# Antibody Fv variants against CheW

The target is chemotaxis protein CheW from Myxococcota.

Target sequence: MNATNVLDNAFAPSGNESGLYLSFSLADAEYAVDILRVREIRGICAITPIPQSAPHVRGVMNLRGAVVPVIDLRAALNVEQAEYGKFTVIIVLSVHGRTVGFVVDSVSDVLSLDGSAIERSPDLGGRVDASLVEGIARTQDRFVVLIDIDRVTVGDLPNGEAA

Starting Fv, with the heavy (HC) and light (LC) chains each numbered sequentially: VH: EVQLVQSGAEVKKPGESLKISCKGSGYFFLHTTIGWVRQMPGKGLEWMGMIYNDDSDHYYSEKFKVQVTISADKSISTAYLQWSSLKASDTAMYYCARAHILTPTYYSYWGQGTLVTVSS VL: DIVMTQTPLSLSVTPGQPASISCRSSQSVTDGETDTFLHWYLQKPGQSPQLLIYEASNRASGVPDRFSGSGSGTDFTLKISRVEAEDVGVYYCMQSLQWPFTFGQGTKVEIK

A model of the two together, with the target as the first chain:
């Protein structure tokens, strides 16, 4: 079941202590971001390259008339980059009050995670920049790496100037 | 269970102000957008504009941009549509509608409508 | 603004027979190969609009499988394989590729 179907059928969780996260895949690993940061999910669209931008900056896209920078999250996290596949999507996030698109390999699920289920200082073995990781959660038989998206995009956005 | 409950019908005179409300329920209200749609008597649907329910951003159809103000109060899960000076041509049914939580491009849930009648 | 044109504007159907409604946009509302910003709503008499089809071809929750949507680019079709009495109302297409979102004029479906 792809993320669109899951989101169409999800119940809103009750209670004040659980957080909601949108999970997604990069290579063979599962990651998640706070759902409050998510503005929308869309398929790959036309991306206009920006000359001389950082390698993880794919360019800009047109989102209903707004020019939105697009970042390849695999490159930003130093994860192996595969070609775009059938399930490749752009997650549009609010980052420091700015709308930014992030390319991921697929979107998986909406997770309800209790703060007590999150290990805040995991040993990641150097495969992912630990400074970008909010923590790790275990859901059933798998682990999900929680990303602090504000740390991923600091200093990486095109146009050179934060407001 | 998701519901959008709009304020009741209004009968007004030209020149009066009005603020109508759309109260949402359910966990995802703050993470979605509310759109406002006008339906004049016997006519089709017209999109007026939308707002993120945390009041962080909003957009207007150019036709309505000067005519109305769209706002939200996240503390009570309520979006608003307001006029500073009503005209007889504002007589219509007004719907609020909520987008799907991660795809703010179509409306999954609709309020019951608020009939606004403006007559001299 | 993207203009949405529906045909026909009125349709009278014998119960159990198929119905087809066309929606044409003044410019493409498909972006990429998988994203289509075209949706269908039904407004039954005396009721609020309700979502029928999203993204051209996906049925909303609870919508019977006799409803189907198709199309891409500028040309879209809503089909009802066997019209029932409960299908009476006004059908609207809507594009959401660009602000402002715009609706078609509506197609009134009646039973004859």
């Amino acid at each position: 079941m792809n993320a669109t179907n899951v989101l169409d059928n999800a119940f809103a969780p009750s209670g004040n202590e659980s957080g909601l996260y949108l999970s997604f895949s990069l290579a063979d690993a599962e990651y998640a971001v706070d759902i409050l940061r998510v503005r929308e999910i869309r398929g790959i669209c036309a991306i206009t390259p920006i000359p001389q931008s950082a390698p993880h900056v794919r360019g800009v896209m047109n989102l209903r008339g707004a020019v939105v920078p697009v970042i390849d999250l695999r490159a930003a996290l130093n994860v192996e980059q595969a070609e775009y596949g059938k399930f490749t999507v752009i997650i549009v996030l609010s980052v420091h009050g700015r709308t930014v698109g992030f390319v991921v390999d697929s979107v998986s699920d909406v997770l309800s995670l209790d703060g007590s289920a999150i290990e805040r200082s995991p040993d990641l073995g150097g495969r992912v920049d630990a400074s970008l990781v909010e923590g790790i959660a275990r859901t059933q038989d798998r682990f999900v790496v929680l990303i602090d998206i504000d740390r991923v995009t600091v200093g990486d956005l095109p146009n050179g100037e934060a407001a | 269970e998701v519901q959008l409950v709009q304020s009741g019908a209004e009968v007004k005179k030209p020149g009066e102000s009005l603020k109508i409300s759309c109260k949402g329920s359910g966990y995802f209200f703050l993470h979605t957008t509310i759109g406002w749609v006008r339906q004049m008597p016997g006519k089709g649907l017209e999109w007026m504009g939308m707002i993120y329910n945390d009041d962080s951003d909003h957009y207007y159809s150019e036709k309505f941009k000067v005519q109305v103000t769209i706002s939200a109060d996240k503390s009570i899960s309520t979006a608003y549509l307001q006029w500073s000076s009503l005209k007889a041509s504002d007589t219509a049914m007004y719907y609020c509608a909520r987008a799907h939580i991660l795809t703010p491009t179509y409306y999954s849930y609709w309020g019951q409508g608020t009939l606004v009648t403006v007559s001299s | 603004d993207i203009v949405m044109t529906q045909t026909p504007l009125s349709l009278s159907v014998t119960p159990g027979q198929p119905a087809s409604i066309s929606c044409r946009s003044s410019q493409s509302v498909t972006d990429g190969e998988t994203d289509t910003f075209l949706h269908w709503y039904l407004q039954k008499p005396g009721q609020s609009p309700q979502l029928l089809i999203y993204e051209a071809s996906n049925r909303a929750s609870g919508v019977p499988d006799r409803f189907s949507g198709s199309g891409s680019g500028t040309d879209f079709t809503l089909k009802i394989s066997r019209v029932e009495a409960e299908d009476v109302g006004v059908y609207y297409c809507m594009q959401s590729l660009q602000w402002p979102f715009t609706f078609g004029q509506g197609t009134k479906v009646e039973i004859k």

Every structure and outcome here is a computational prediction, not an experimental measurement.

## LC p.Ser96Gly

LC p.Ser96Gly underperforms the starting design in silico by a wide margin. This CDR-L3 serine only grazes CheW Arg64, yet with glycine the complex cannot be modelled reliably. So faint a contact hardly explains the loss, and glycine's flexibility may instead unsettle the loop.

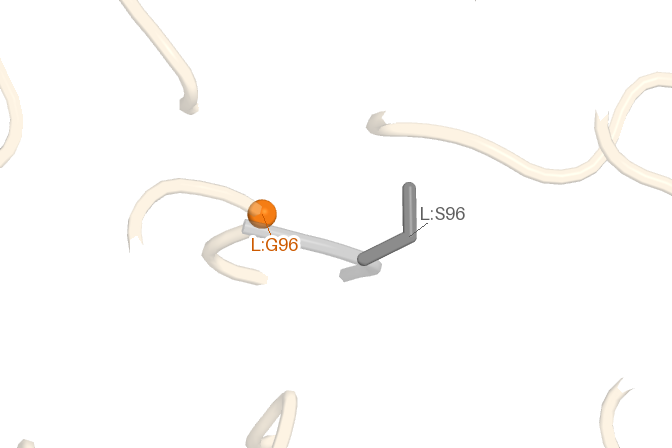
LC p.Ser96Gly, with the old side chain in gray and the new in orange; target residues, blue in these close-ups, are too distant to appear here. Throughout, dashed lines are the polar contacts of just the one model drawn; the text follows the consensus of the predictions, so the two can differ.

## HC p.Pro104Tyr

With HC p.Pro104Tyr, the Fv is predicted to bind more weakly. The CDR-H3 proline rests against CheW Glu40, while the tyrosine variant has no dependable placement. Proline restricts the backbone, so a bulky, less constrained replacement may disturb both loop shape and fit.

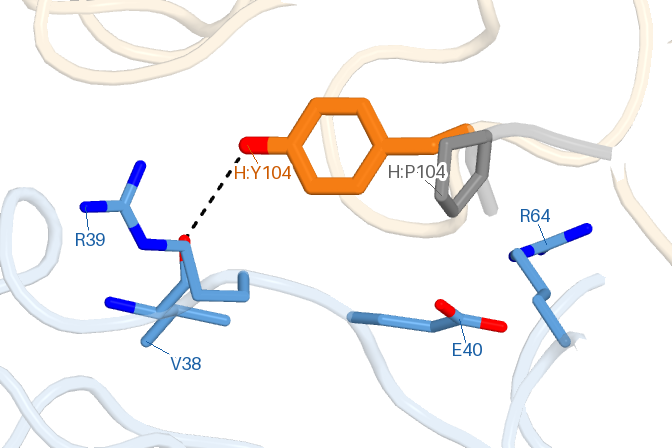
HC p.Pro104Tyr beside CheW Val38, Arg39, Glu40 and Arg64.

## LC p.Asp35Gly

Much weaker binding is predicted for LC p.Asp35Gly. In CDR-L1, the aspartate lies against CheW Arg42, forms a salt bridge with it and hydrogen-bonds to the backbone of CheW Gly43. Glycine has no side chain to do this work, which probably explains why no convincing binding mode emerges.

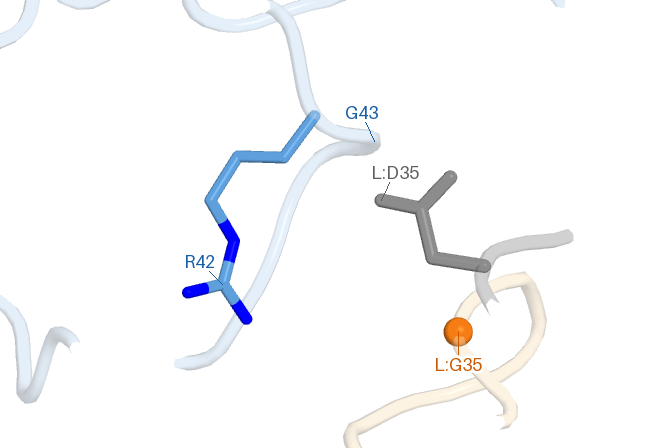
LC p.Asp35Gly with CheW Arg42 and Gly43.

## HC p.Phe28Arg

HC p.Phe28Arg outperforms the start in silico and becomes the working design. The CDR-H1 phenylalanine contacts CheW Pro13 and Leu20, whereas arginine retains only Leu20. The contacts do not explain the gain, though arginine may suit a partly exposed site, laying its hydrocarbon stem on the leucine and leaving its charge in water.

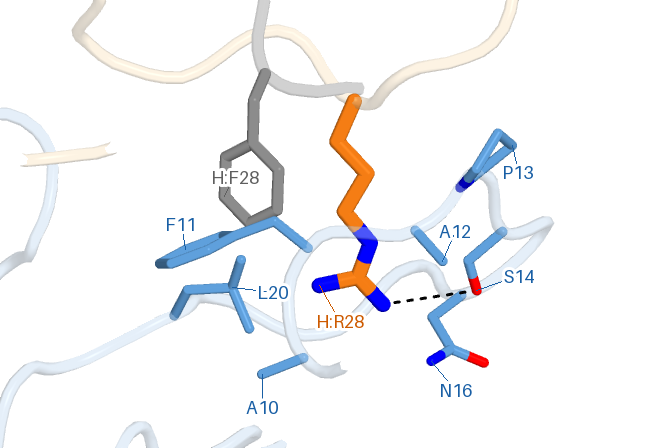
HC p.Phe28Arg with CheW residues including Phe11, Pro13, Ser14 and Leu20.

## HC p.Tyr52Asp

The HC p.Tyr52Asp variant underperforms the working design in silico. In CDR-H2, tyrosine's packing against CheW Arg39 gives way to a salt bridge, and LC Gln98 picks up contact with CheW Arg64. The new charge pair apparently cannot replace the ring, perhaps because HC Asp57 already offers Arg39 an acidic partner. Tyrosine stays.

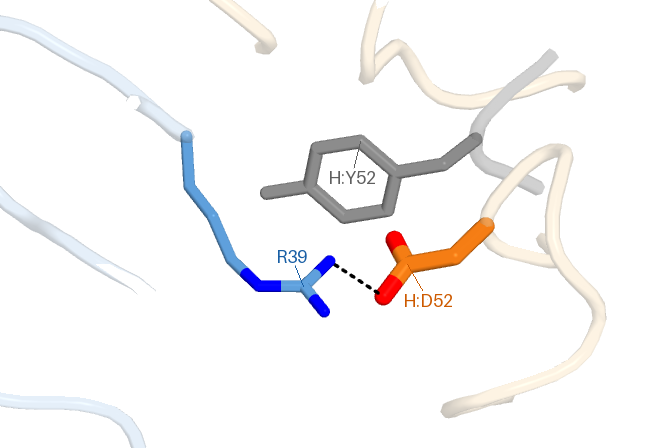
HC p.Tyr52Asp next to CheW Arg39.

## LC p.Leu97Trp

LC p.Leu97Trp leaves predicted binding about the same and is not kept. The CDR-L3 leucine brushes CheW Arg64, and tryptophan extends that light touch to CheW Arg42 and Asn62. LC Thr34 also gains a hydrogen bond to the backbone of CheW Ile44. The larger ring seems to find no snug site.

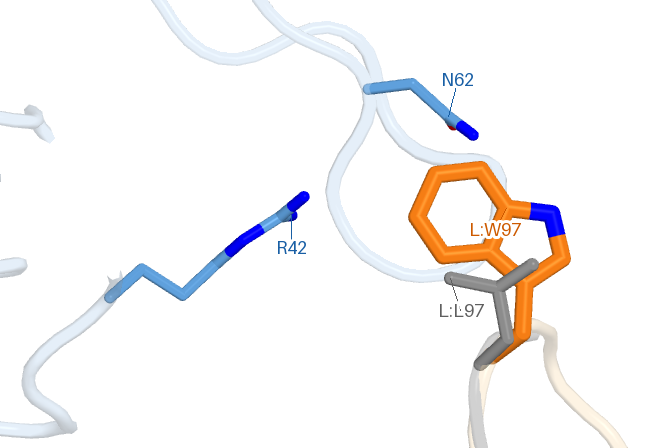
LC p.Leu97Trp near CheW Arg42 and Asn62.

## LC p.Thr34Ala

In silico, LC p.Thr34Ala roughly ties with the working design, so threonine remains. Either residue at this CDR-L1 position just skims CheW Gly43, suggesting that the hydroxyl contributes little. A new contact between HC Arg28 and CheW Phe11 brings no evident benefit.

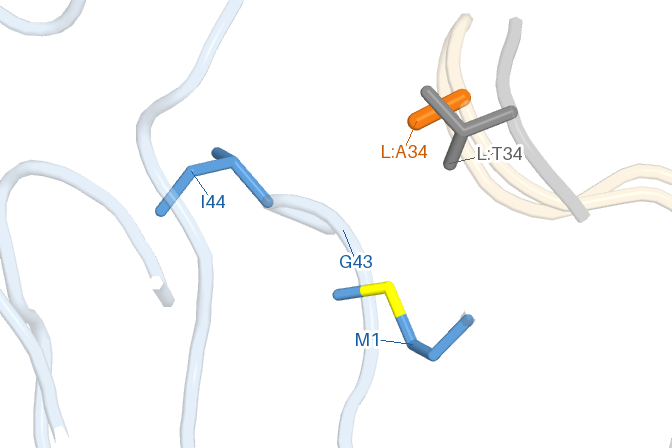
LC p.Thr34Ala with CheW Met1, Gly43 and Ile44.

## LC p.Trp99Phe

Predicted binding holds steady with LC p.Trp99Phe, and the edit is set aside. Both CDR-L3 rings lie against CheW Arg64. Aromatic faces pair well with arginine, and the smaller one appears sufficient.

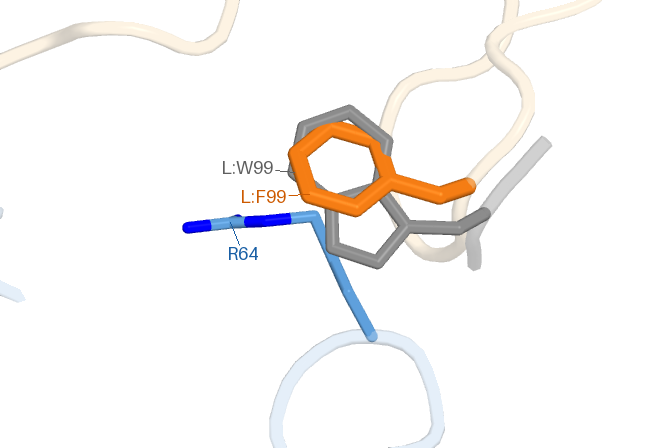
LC p.Trp99Phe beside CheW Arg64.

## LC p.Arg59Tyr

LC p.Arg59Tyr makes no appreciable difference in silico and is not adopted. Neither side chain at this CDR-L2 position keeps a consistent contact with the target, which fits the neutral result, although LC Tyr54 adds a hydrogen bond to CheW Asn2.

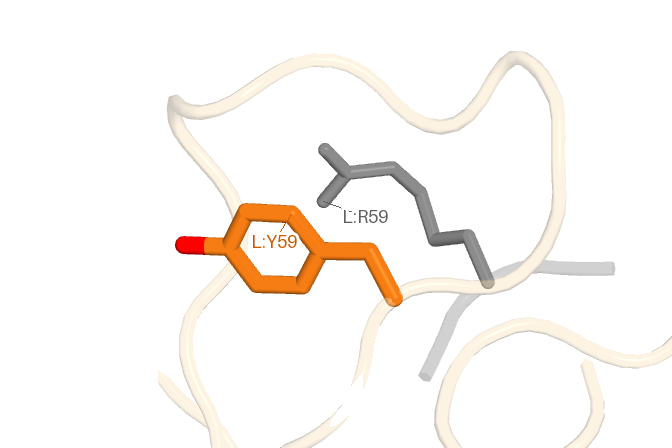
LC p.Arg59Tyr, with no CheW residue near enough to draw.

## HC p.Asp54Val

The variant carrying HC p.Asp54Val is predicted to bind more tightly, and the edit joins HC Arg28 in the working design. The CDR-H2 aspartate scarcely reaches CheW Arg39, while valine settles against CheW Leu36. Exchanging an underused charge for a hydrophobic contact is a plausible source of the gain.

Other loops adjust too. HC Ile101 meets CheW Leu36, HC His31 meets CheW Phe11, and HC Arg28 forms a backbone-to-backbone hydrogen bond with that phenylalanine. The backbone bond between HC Leu102 and CheW Ile41 is lost.

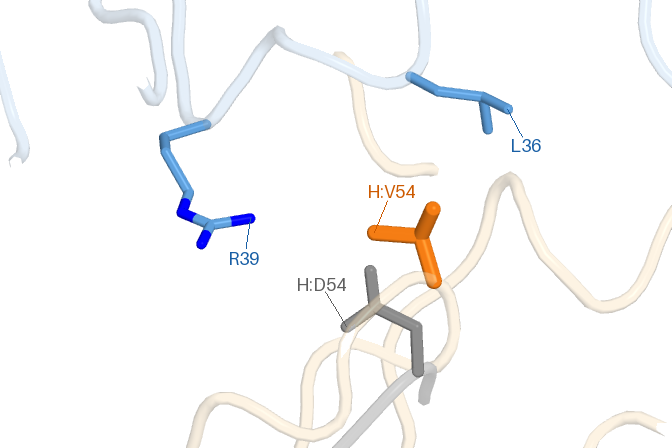
HC p.Asp54Val with CheW Leu36 and Arg39.

## HC p.Ser108Asp

HC p.Ser108Asp outperforms the working design in silico and is carried forward. The CDR-H3 serine has no stable target contact, and aspartate only brushes CheW Phe11, so the benefit is probably indirect.

HC Ile101 and HC Leu102 now make backbone-to-backbone hydrogen bonds with CheW Glu40 and Ile41, respectively, and HC Tyr52 bonds to the backbone of CheW Arg39. In exchange, HC Arg28 loses its bonds to the backbone of CheW Phe11 and Ser18, and HC His31 leaves Phe11. The aspartate may favor a loop shape that pairs better with the target's strand.

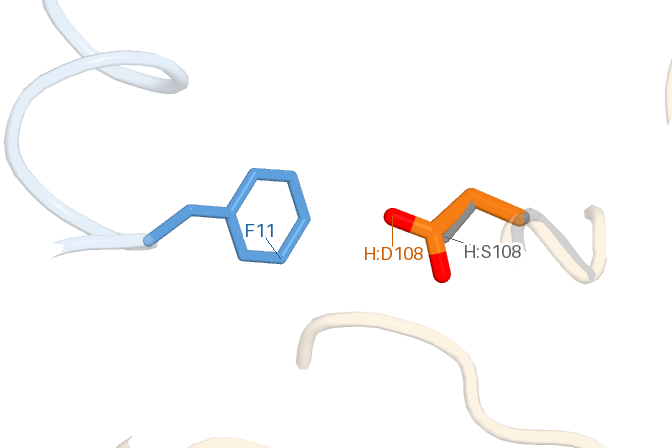
HC p.Ser108Asp near CheW Phe11.

## LC p.Leu97Asp

LC p.Leu97Asp is predicted to bind about as well as the working design, which keeps leucine. That leucine's backbone now hydrogen-bonds to CheW Arg64, whereas aspartate makes only glancing contact. Placing an acid near an arginine does not guarantee a salt bridge.

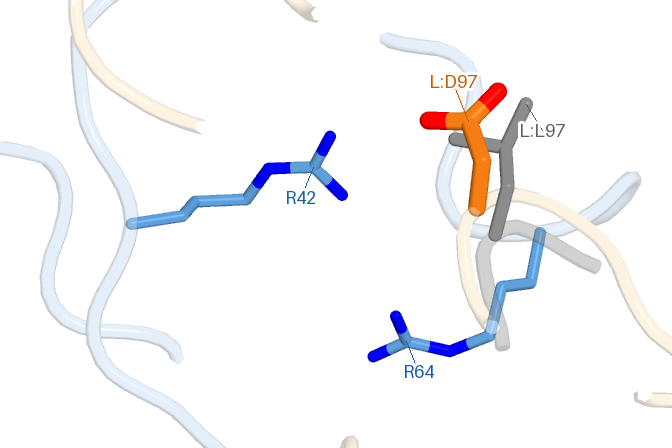
LC p.Leu97Asp with CheW Arg42 and Arg64.

## HC p.Tyr27Leu

Weaker binding is predicted for HC p.Tyr27Leu, so it is dropped. The CDR-H1 tyrosine has no persistent target contact in the working design, and leucine merely grazes CheW Asp8. However, the Fv shifts on the target: HC Leu30 gains contact with CheW Leu36, while HC Tyr52, Ile101 and Leu102 lose their hydrogen bonds to the strand. The ring may support the loop arrangement from within the antibody.

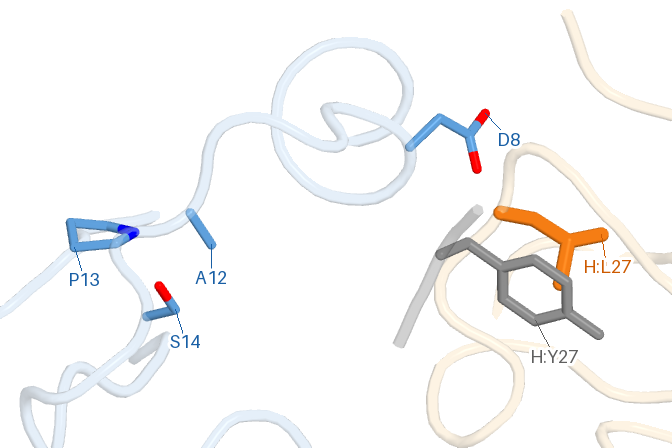
HC p.Tyr27Leu with CheW Asp8, Ala12, Pro13 and Ser14.

## LC p.Trp99Phe, revisited

On the current background, LC p.Trp99Phe again performs on a par with the working design in silico. Phenylalanine preserves the packing against CheW Arg64, supporting the idea that either ring serves. Tryptophan is retained.

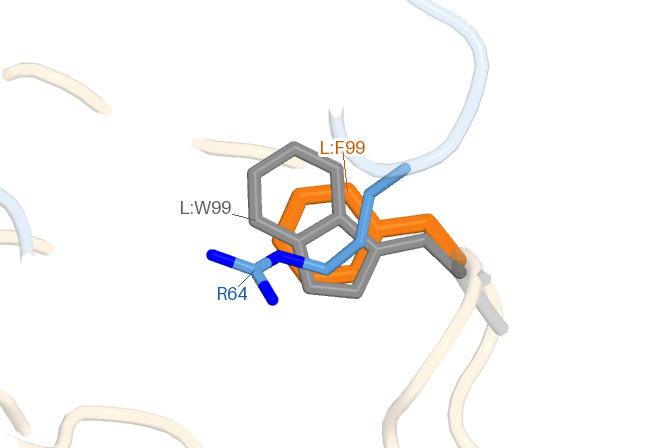
The repeated LC p.Trp99Phe edit beside CheW Arg64.

## LC p.Ser96Glu

LC p.Ser96Glu is predicted to bind far more weakly, and serine stays. Both residues hydrogen-bond to CheW Arg64 through their backbone, but with glutamate the Fv is repositioned. HC His31 trades CheW Leu20 and Leu36 for Leu7, HC Tyr52 bonds to CheW Glu40 instead of the Arg39 backbone, and HC Asp57 gains packing against that arginine.

Since glycine also fares badly, this position may need a small side chain that holds the local structure without crowding it.

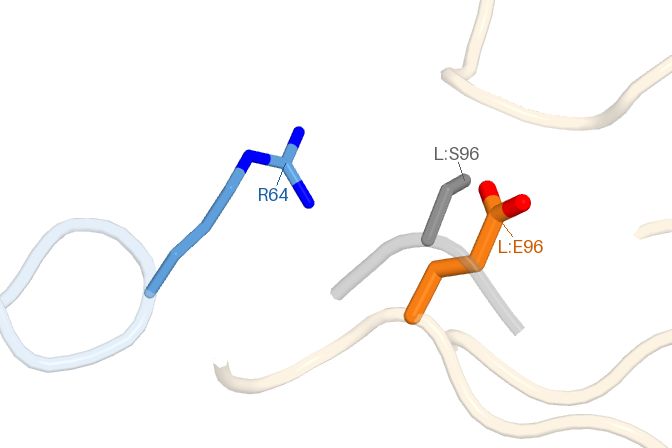
LC p.Ser96Glu next to CheW Arg64.

## HC p.Tyr27Phe

With HC p.Tyr27Phe, predicted binding is essentially unchanged, and the edit is not taken up. Phenylalanine lightly touches CheW Ser14, where tyrosine has no lasting contact. HC Arg28 gains contacts with CheW Asn16 and Glu17, the HC Phe29 backbone bonds to that glutamate, and HC Leu102 loses CheW Leu22. Set against the leucine variant, this suggests that the ring matters more than its hydroxyl.

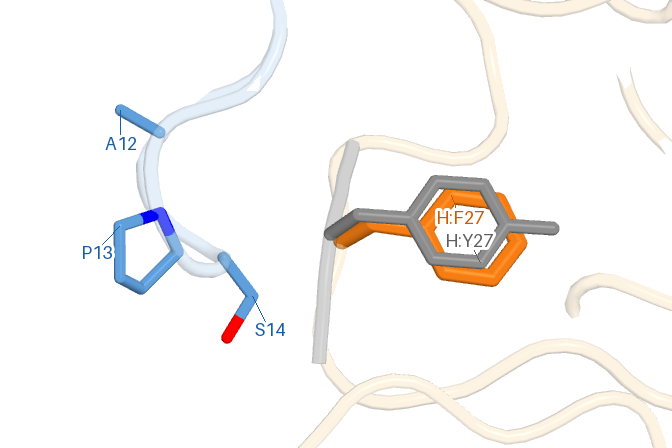
HC p.Tyr27Phe with CheW Ala12, Pro13 and Ser14.

## LC p.Leu97Lys

LC p.Leu97Lys comes out about level in silico, leaving the working design as it is. Lysine only skims CheW Arg64, and the backbone bonds from LC positions 96 and 97 to that arginine disappear, as does the contact of HC Leu102 with CheW Leu22. New packing of LC Phe37 against CheW Arg42 and LC Phe101 against CheW Arg64 may compensate.

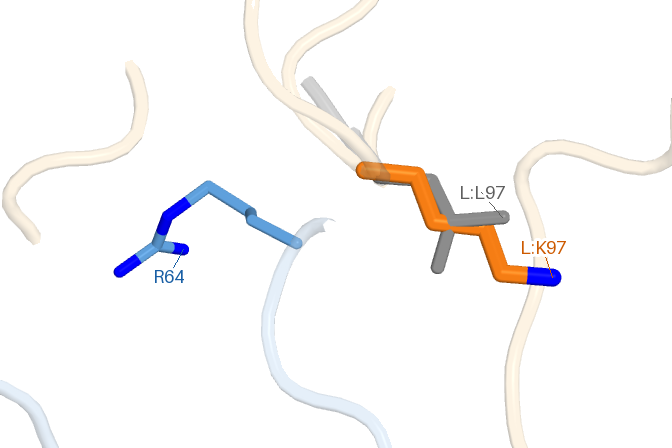
LC p.Leu97Lys near CheW Arg64.

## HC p.Phe28Arg, p.Asp54Val and p.Ser108Asp together

The best design overall carries these three edits. It far outperforms the start in silico, and its interface is modelled with confidence.

Final sequence: VH: EVQLVQSGAEVKKPGESLKISCKGSGYRFLHTTIGWVRQMPGKGLEWMGMIYNVDSDHYYSEKFKVQVTISADKSISTAYLQWSSLKASDTAMYYCARAHILTPTYYDYWGQGTLVTVSS VL: DIVMTQTPLSLSVTPGQPASISCRSSQSVTDGETDTFLHWYLQKPGQSPQLLIYEASNRASGVPDRFSGSGSGTDFTLKISRVEAEDVGVYYCMQSLQWPFTFGQGTKVEIK

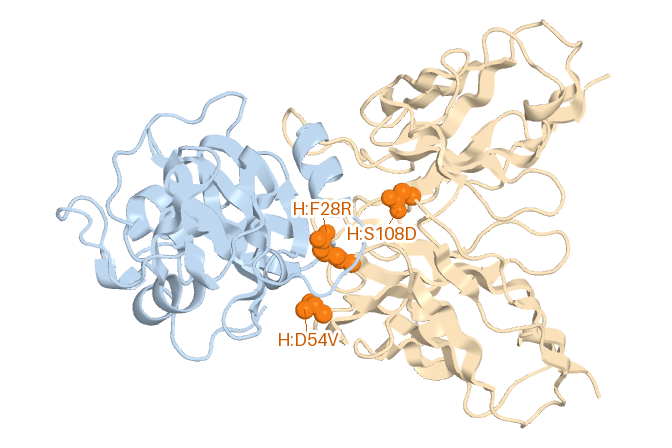
The whole final complex, with CheW in pale blue, the Fv in pale orange and the side chains from HC p.Phe28Arg, p.Asp54Val and p.Ser108Asp as orange spheres.

## What CheW wants from a binder

The predictions favor a hydrophobic center secured by backbone pairing. HC Ile101 and Leu102 together cover CheW Leu22, Ile35, Val38 and Ile41 while bonding to the strand at Glu40 and Ile41. Alongside them, HC His31 and a nonpolar HC Val54 meet CheW Leu36. Arginine is preferred to phenylalanine at HC 28, and aspartate to serine at HC 108, though direct contacts explain neither well.

Around this center, the target's arginines favor well-placed acids and rings. CheW Arg39 takes HC Tyr52, Asp55 and Asp57, CheW Arg42 takes LC Asp31 and Asp35, and CheW Arg64 takes tryptophan or phenylalanine at LC 99.

The models also favor keeping the likely structural supports: an aromatic ring at HC 27, proline at HC 104 and serine at LC 96. They argue most strongly against glycine at LC 35 and glycine or glutamate at LC 96, and also against trading HC Tyr52 for aspartate. LC 34, 59 and 97 tolerate the substitutions tried, but offer no predicted gain.